Shaping an antibody Fv against a DUF1499 domain

The surface this Fv covers is made mostly of loops and an adjoining strand, where prolines, alanines and methionines lie among exposed acidic side chains. It belongs to a DUF1499 domain-containing protein from Alphaproteobacteria. Every structure and binding effect described here is computed, not measured.

The target sequence: MPTASGIVDEPGGARGFLPMADAGAGLDRLAALVEATPRATRLAGSVDEGRITWVVRSAVWGFPDYVTAEAGPEGLAVWSRLRYGRSDLGMNRARLEAWFARL

The starting Fv: VH: QVQLQQPGAELVRPGASVKLSCKASGYTSTNSNMNWFKQRPDQGLEWIGRIVYNSGRVHYNQKFKDKAILTVDRSSSTAYMQLSSLTSEDSAVYYCTRKDVKYGSPSGLEYWGQGTSVTVSS VL: DVVMTQTPLSLPVSLGDQASISCRSSQTVQKFLGESLLHWYLQKPGQSPKLLIYKASNRFSGVPDRFSGSGSGTDFTLKISRVEAEDLGVYFCSQSSRLPITFGGGTKLEIK

This is the structural model for those sequences.
């Protein structure tokens, strides 16, 4: 878990946190970004519930990644990770970096 | 350290409007929101609403939707709450709070103004 | 709205006593990053509320370690291990997991 805004790697994934005074609005914007991504499908949750989980499949490998985002009073937390295997070749970190840059 | 300055008292007539101010001084984050509360001795603390500093987006308690209007002036670091159609039920102490958001910050409300005592006198 | 019910309403103590205050919510207080969005405040006469405990068990900066919070779900407790004169006043619990933000009715800690 990051101690400040930023992204932390973990086996097969990454976790990120973005401090936001209106994390609900941030979650809404993130949902728009994720759902515009090819091969992304919402599995559960909503902005009103403050938590959403998606599956995102890569074009090259076809393997699913899970993305979970949670909005709270401290900001927006996002966890992106592989369903299978241990190495994501940095894709989960890069994904979070790209999304955070647009939030 | 953030400090929130509120006028100590406002004496107003029934039916009038009043605009309460809450000025922040000291170091402040751009990621912040401000909350307003009403406190009467027999009613405890009631949340009126929250305004996001940068966007101006407001979330109102439905109880106060037709009573209060929240605004901010970003250039002066001042939040405002306008109360309309005042009655004796609006006599209370009104507090503002400011939450500067960062990872690891408290989720509770750490910065409170001194409160403005509004008296509606017929 | 989430209704917050505090007990007792009045808590007379002698200095040095342990004090315990209960807060019950009408709905589960939701968590963020594993911690319940339930907070405790102290309001002394003529002053604004001051944050004591946030997210159920975290002491705010400058709060003595004789204050501790615990609980989850719908039941939360604030304890003061050895009451000092500066601890006297009205204690409020508050949830921020659902809007509107709501407070308990308060517990007045006072000398016997």
């Amino acid at each position: 878990m990051p101690t400040a805004s930023g992204i932390v790697d973990e086996p097969g994934g990454a976790r990120g946190f973005l401090p936001m005074a209106d994390a609900g609005a941030g979650l809404d914007r993130l949902a728009a970004l994720v759902e515009a991504t090819p091969r992304a499908t919402r599995l559960a949750g909503s902005v009103d519930e403050g938590r959403i989980t998606w599956v995102v499949r890569s074009a090259v490998w076809g393997f699913p990644d899970y993305v979970t985002a949670e909005a709270g009073p401290e900001g927006l937390a996002v966890w992106s990770r592989l369903r299978y295997g241990r190495s994501d070749l940095g894709m989960n970190r890069a994904r979070l970096e790209a999304w955070f840059a647009r939030l | 350290q953030v400090q929130l300055q509120q006028p100590g008292a406002e004496l107003v007539r029934p039916g009038a409007s009043v605009k309460l101010s809450c000025k922040a001084s000291g170091y402040t984050s751009t990621n912040s929101n401000m909350n307003w509360f009403k406190q009467r001795p027999d009613q405890g603390l009631e949340w009126i609403g929250r305004i996001v500093y940068n966007s101006g987006r407001v979330h109102y308690n439905q109880k106060f939707k037709d009573k209060a209007i929240l605004t901010v002036d970003r250039s002066s670091s001042t939040a405002y709450m306008q109360l309309s159609s005042l009655t004796s039920e609006d006599s209370a102490v009104y507090y503002c709070t400011r939450k500067d958001v960062k990872y690891g910050s408290p989720s509770g409300l750490e910065y409170w103004g001194q409160g403005t005592s509004v008296t509606v006198s017929s | 709205d989430v209704v917050m019910t505090q007990t007792p309403l009045s808590l007379p103590v002698s200095l040095g006593d342990q004090a315990s205050i209960s807060c019950r919510s009408s709905q589960t207080v939701q968590k963020f990053l594993g911690e319940s969005l339930l907070h405790w405040y102290l309001q002394k006469p003529g002053q604004s509320p001051k944050l004591l405990i946030y997210k159920a068990s975290n002491r705010f900066s400058g709060v003595p370690d004789r204050f501790s919070g615990s609980g989850s779900g719908t039941d939360f407790t604030l304890k003061i291990s050895r009451v000092e004169a500066e601890d006297l006043g009205v204690y409020f619990c508050s949830q921020s997991s659902r809007l509107p933000i709501t407070f308990g009715g308060g517990t007045k800690l006072e000398i016997k």

Numbering runs sequentially along each chain, not by an antibody convention. At the outset, heavy-chain Asn31 and Asn33 hydrogen-bond to the backbone of the target's Pro19–Ala21 stretch, and heavy-chain Arg57 pairs with target Asp22. The target's Pro73–Glu74 loop meets both chains, with light-chain Phe32 lying along it. This design is the current lead until a variant overtakes it.

Swapping in heavy-chain N33R/K99I with light-chain L37I is predicted to leave a far weaker binder. Asn33 had bonded to the target's Ala21 backbone, and the other two positions had rested on target Pro73. The variant has no reliable pose, so the cause is uncertain, though arginine may be too long for a close backbone contact.

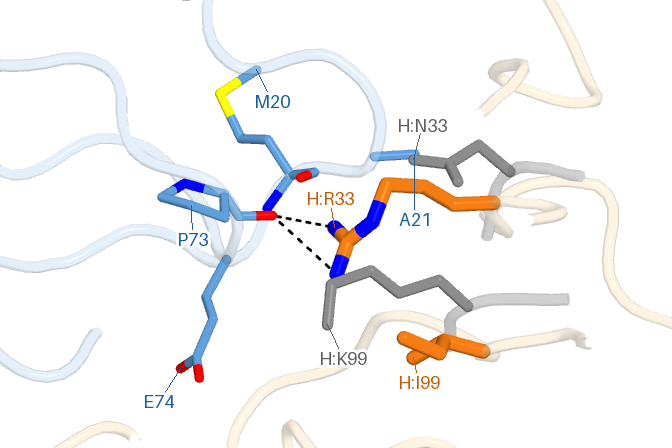
Heavy-chain N33R/K99I near target Met20, Ala21, Pro73 and Glu74, with old side chains gray, new ones orange and target residues blue. Only one of the repeated predictions is pictured each time, with dashes for its possible hydrogen bonds; the discussion ignores those that don't recur across predictions.

Heavy-chain V101N with light-chain F32K comes out as strongly affinity-lowering in the prediction. Val101 had covered target Pro19–Ala21 and Glu74, and Phe32 target Glu70–Glu74. No convincing complex forms, plausibly because two broad nonpolar contacts turn polar at once.

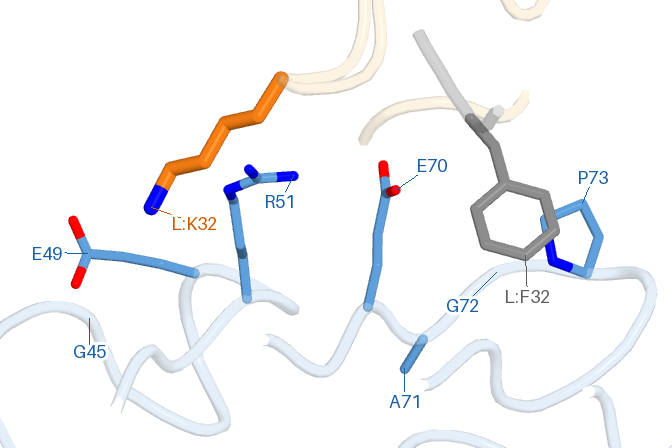
Light-chain F32K, laid onto the earlier pose, with target Arg51 and Glu70–Pro73.

One would expect heavy-chain N31D/S107G with light-chain Q30K to bind more weakly than the current lead. Asn31 had bonded to the target's Pro19 backbone and Ser107 to target Glu74, while Gln30 had no steady partner. The new pose is uncertain, but glycine has no hydroxyl to offer a carboxylate, which may contribute.

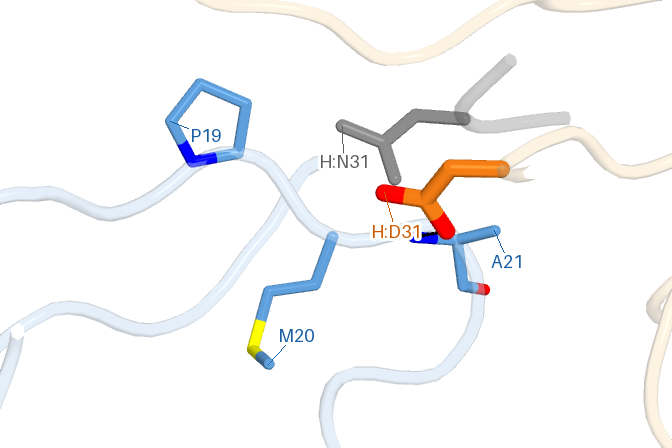
Heavy-chain N31D beside target Pro19, Met20 and Ala21.

With heavy-chain S32T and light-chain F32G installed, the Fv is predicted to be an inferior binder. Ser32 only grazed target Ala21, whereas glycine removes the whole ring that lay along the target's Glu70–Glu74 stretch. That seems the likelier cost, although the variant cannot be placed with confidence.

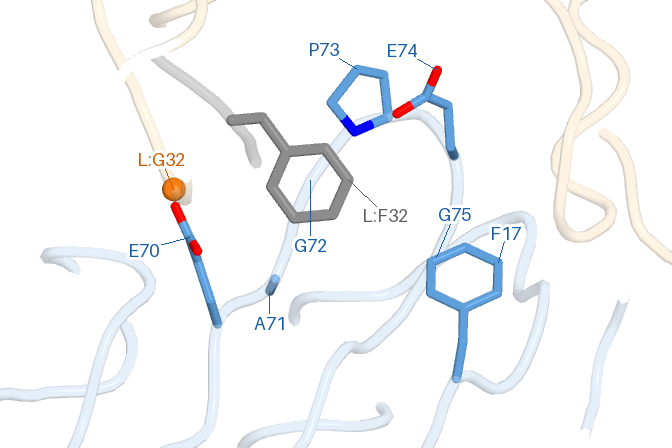
Light-chain F32G, laid onto the earlier pose, with target Phe17 and Glu70–Gly75.

The variant with heavy-chain V52I and light-chain L37Y binds more tightly in the model and becomes the current lead. Ile52 reaches target Ala21 as well as Asp22, Tyr37 extends from target Pro73 to Glu74, and light-chain Leu33 picks up target Ala77. Both larger side chains appear to fill available room, and aromatic rings generally sit well on proline. In this lead, light-chain Phe32 lies over the target's strands, at Arg51, Thr68, Glu70, Ala77 and Trp79.

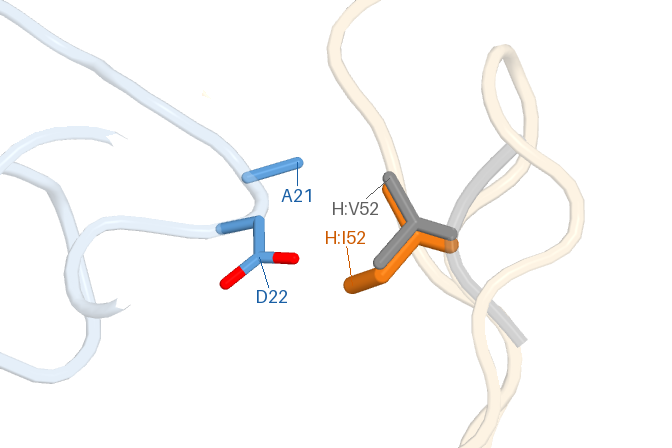
Heavy-chain V52I beside target Ala21 and Asp22.

For heavy-chain N31D/K99H, the predicted result is a neutral change, and the current lead stays. Asp31 keeps a hydrogen bond to the target's Ala21 backbone but drops the one to Pro19. His99 brushes target Pro73 where lysine now brushed Glu74, and small gains and losses elsewhere seem to cancel.

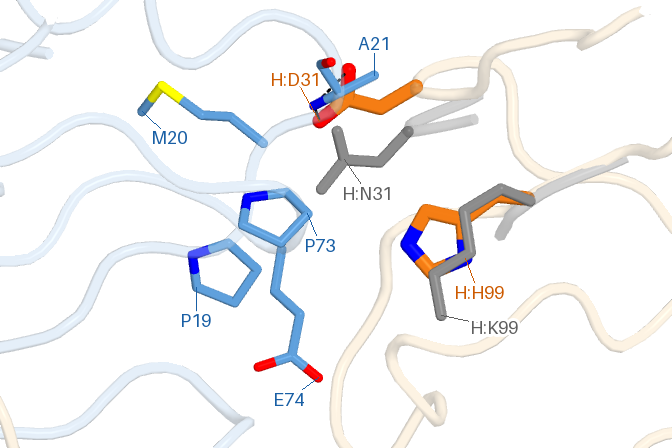
Heavy-chain N31D/K99H with target Pro19–Ala21, Pro73 and Glu74.

Swapping in heavy-chain N31D/S55T/K99H should leave an equally good binder, by the prediction, and is not carried forward. Asp31 again bonds to the target's Ala21 backbone, and His99 again skims Pro73. Neither serine nor threonine at 55 holds a target contact, and comparison with the previous variant suggests that this substitution matters little.

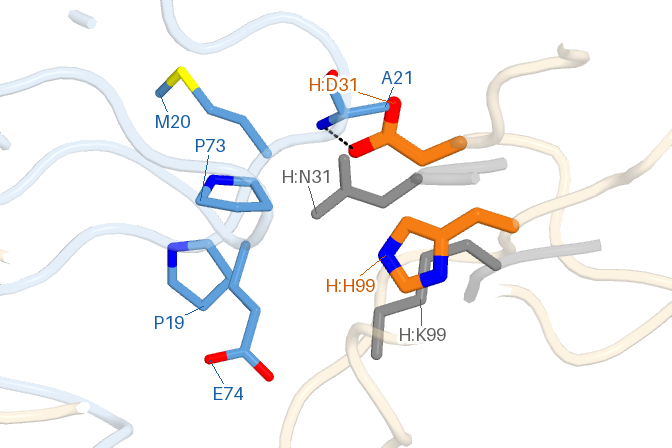
Heavy-chain N31D/K99H in this variant, with target Pro19–Ala21, Pro73 and Glu74.

Heavy-chain P106R/S107K with light-chain F32N is computed to be strongly affinity-lowering. Pro106 had been at the edge of target Glu74, Ser107 had held that residue through its backbone, and Phe32 had covered the strand patch. No dependable pose remains. Positive charge near a glutamate looks attractive, but long side chains may not fit here, and the ring is lost too.

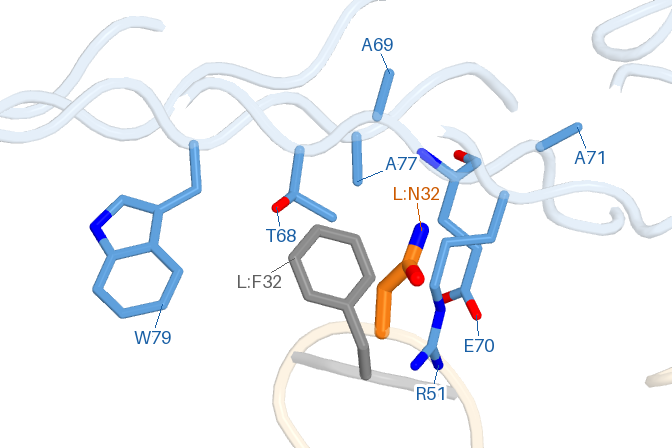
Light-chain F32N, laid onto the earlier pose, with target Arg51, Thr68, Glu70, Ala77 and Trp79.

One would expect heavy-chain N31L/I52S/Y103Q to bind far more weakly. Leucine cannot make Asn31's side-chain hydrogen bonds to target backbone, serine shrinks the contact with target Ala21 and Asp22, and glutamine replaces a ring that rested on target Pro2 and Pro19. With the pose unresolved, any of the three could be responsible.

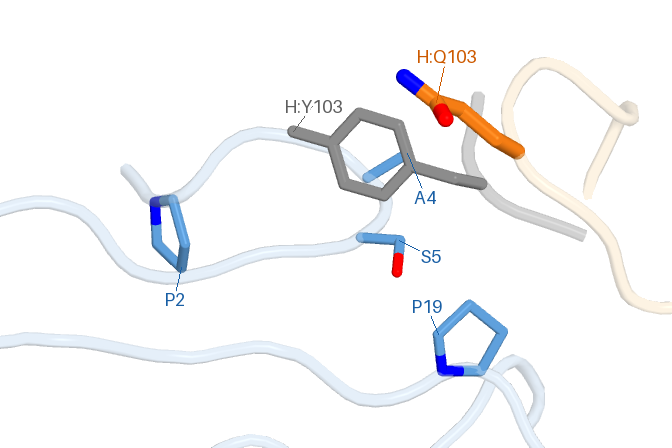
Heavy-chain Y103Q with target Pro2, Ala4, Ser5 and Pro19.

With heavy-chain N33H/Y103H/S105A installed, the Fv is modelled as an equivalent binder, so the current lead stands. His33 sits more fully against target Ala21, and His103 keeps target Pro19 while losing Pro2. Ala105 gives up a marginal touch on target Glu74, as heavy-chain Ser107 gains a hydrogen bond to it. A smaller ring at 103 therefore seems tolerable.

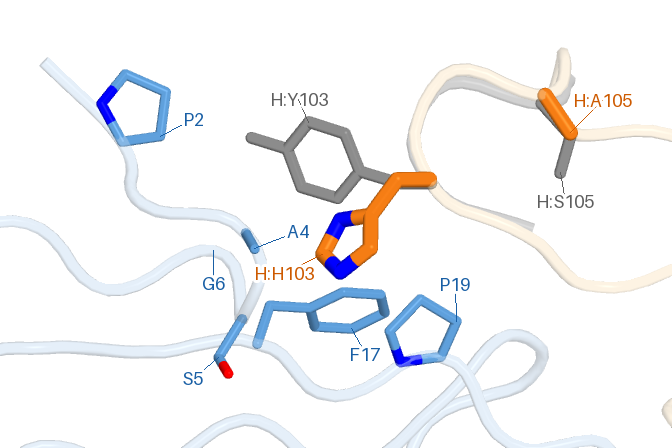
Heavy-chain Y103H/S105A with target Pro2, Ala4–Gly6, Phe17 and Pro19.

The light-chain F32R/L33R/S96H variant is predicted to bind far less tightly and finds no trustworthy pose. Phe32 had touched target Arg51, Leu33 target Arg15 and Ala77, and Ser96 just reached target Pro73. The new arginines would trade nonpolar packing for positive charge beside the target's own arginines, a plausible penalty.

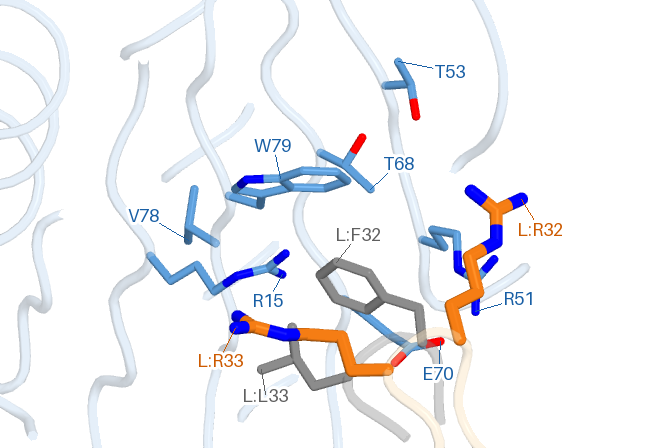
Light-chain F32R/L33R, laid onto the earlier pose, with target Arg15, Arg51, Thr68, Glu70 and Trp79.

For heavy-chain H59R/S107T with light-chain Y37F, the prediction is a setback. Arg59 loses histidine's faint contact with target Asp22. Thr107 still touches target Glu74 but no longer makes the backbone hydrogen bond, and Phe37 exchanges target Pro73 for Phe17. New polar contacts elsewhere, including a salt bridge from light-chain Lys31 to target Glu70, apparently do not repay the looser hold on Pro73–Glu74.

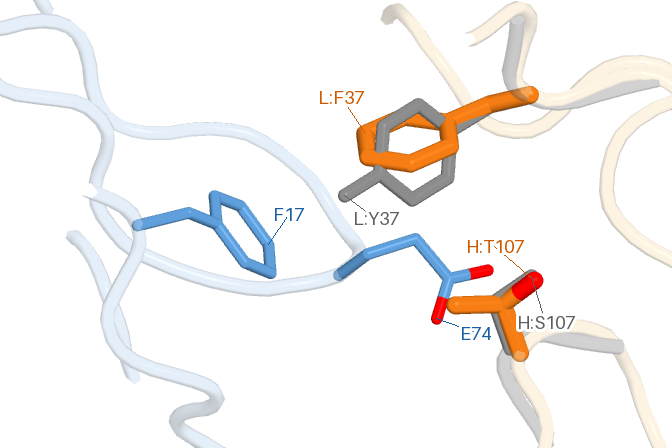
Light-chain Y37F and heavy-chain S107T near target Phe17 and Glu74, with the old binder laid onto the new pose.

Swapping in heavy-chain K99Y with light-chain E35Q/S96N is predicted to give a stronger binder, which becomes the current lead. Where lysine scarcely met target Glu74, Tyr99 lies against Pro73 and hydrogen-bonds to its backbone. Asn96 also firms up contact with that proline. Gln35 has no steady partner, but it removes a negative charge from beside target Glu74. Better packing and less repulsion could both contribute.

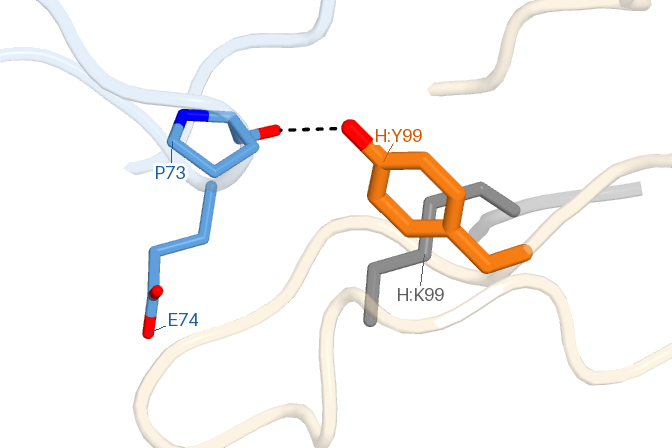
Heavy-chain K99Y beside target Pro73 and Glu74.

Heavy-chain N31D/S32A with light-chain K55H is computed to be affinity-enhancing and takes over as the current lead. Asp31 trades contact with target Met20 for a hydrogen bond to the Ala21 backbone, which heavy-chain Asn33 also engages, while position 32 stays peripheral. His55 replaces the salt bridge to target Glu74 with a hydrogen bond, and heavy-chain Tyr99 shifts from Pro73 to Glu74. N31D has already appeared in neutral and weaker variants, so the gain can only be assigned to the combination.

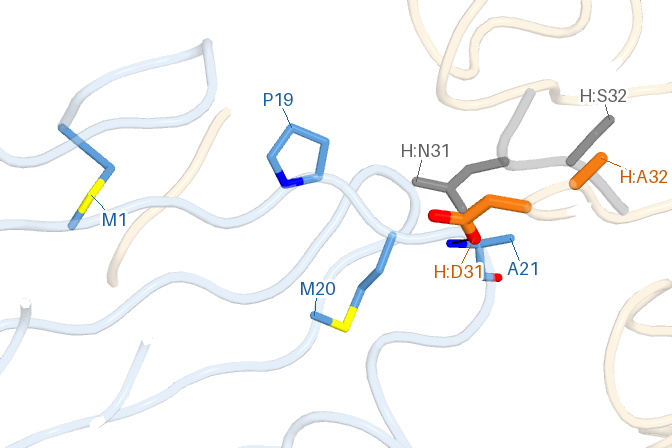
Heavy-chain N31D/S32A with target Met1 and Pro19–Ala21.

One would expect heavy-chain V101L/S107L with light-chain F32Y to bind far more weakly, and the model cannot settle on a pose. Val101 had fitted against target Pro19–Ala21, Ser107 had bonded to target Glu74 through both backbone and side chain, and Phe32 had met target Arg51, Thr68 and Trp79. All three grow, so crowding is possible, and the serine hydroxyl is gone.

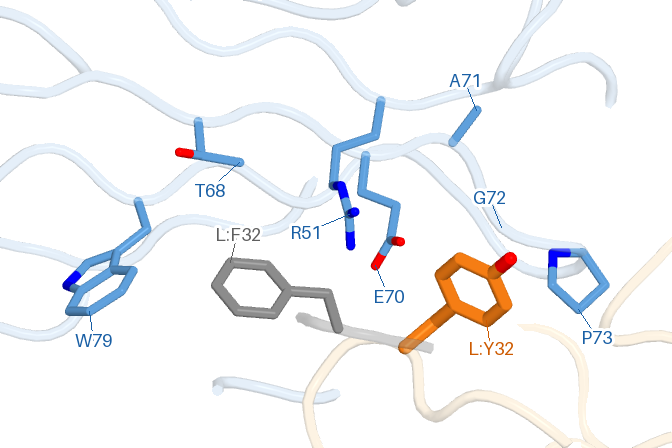
Light-chain F32Y, laid onto the earlier pose, with target Arg51, Thr68, Glu70–Pro73 and Trp79.

With heavy-chain R57H/V101I and light-chain F32G installed, the Fv is predicted to be a much inferior binder. Ile101 keeps valine's contacts, but His57 offers target Asp22 only a hydrogen bond in place of a salt bridge. Gly32 retains the backbone bond to target Glu70 while losing Arg51, Thr68 and Trp79. Heavy-chain Asn33 and Tyr99 also lose their hydrogen bonds. The missing ring and salt bridge are the likeliest costs.

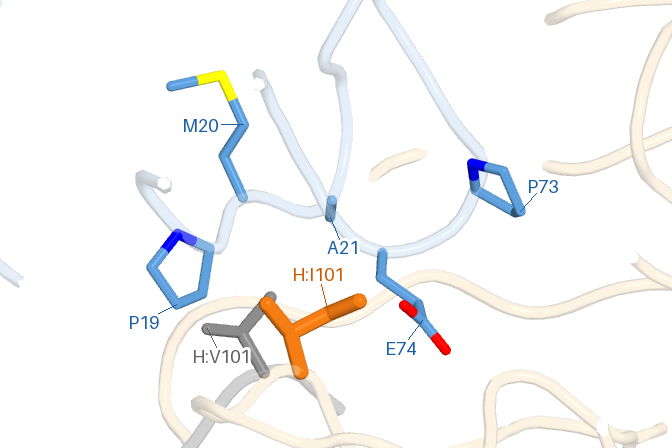
Heavy-chain V101I with target Pro19–Ala21, Pro73 and Glu74.

The best design overall carries heavy-chain N31D/S32A/V52I/K99Y and light-chain E35Q/L37Y/K55H/S96N. It is predicted to bind far better than the start, with a confidently modelled interface.

Its sequence: VH: QVQLQQPGAELVRPGASVKLSCKASGYTSTDANMNWFKQRPDQGLEWIGRIIYNSGRVHYNQKFKDKAILTVDRSSSTAYMQLSSLTSEDSAVYYCTRYDVKYGSPSGLEYWGQGTSVTVSS VL: DVVMTQTPLSLPVSLGDQASISCRSSQTVQKFLGQSYLHWYLQKPGQSPKLLIYHASNRFSGVPDRFSGSGSGTDFTLKISRVEAEDLGVYFCSQNSRLPITFGGGTKLEIK

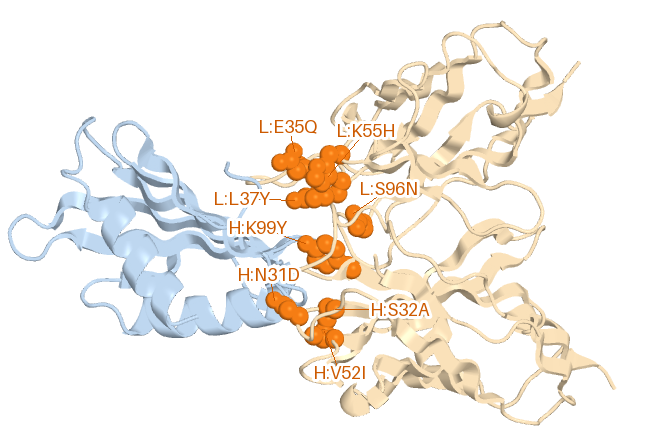
The final complex, with the target pale blue, the binder pale orange and the side chains that differ from the start as orange spheres.

The predictions favor a binder that holds three patches. On the target's Pro19–Asp22 stretch, they favor short polar side chains at heavy-chain 31 and 33 for the backbone, compact nonpolar ones at heavy-chain 52 and 101, and heavy-chain Arg57 opposite Asp22. Around target Pro73–Glu74, they favor tyrosines at heavy-chain 99 and light-chain 37, a small hydroxyl at heavy-chain 107, and polar partners such as light-chain His55 and Asn96. On the strands around target Thr68 and Trp79, they favor the hydrophobic pair light-chain Phe32 and Leu33.

They disfavor an acidic side chain near target Glu74, and long basic ones crowded into these patches. Every variant that replaced light-chain Phe32, heavy-chain Val101 or heavy-chain Ser107 is predicted to bind more weakly, so those are best kept, although none of these substitutions was tried alone.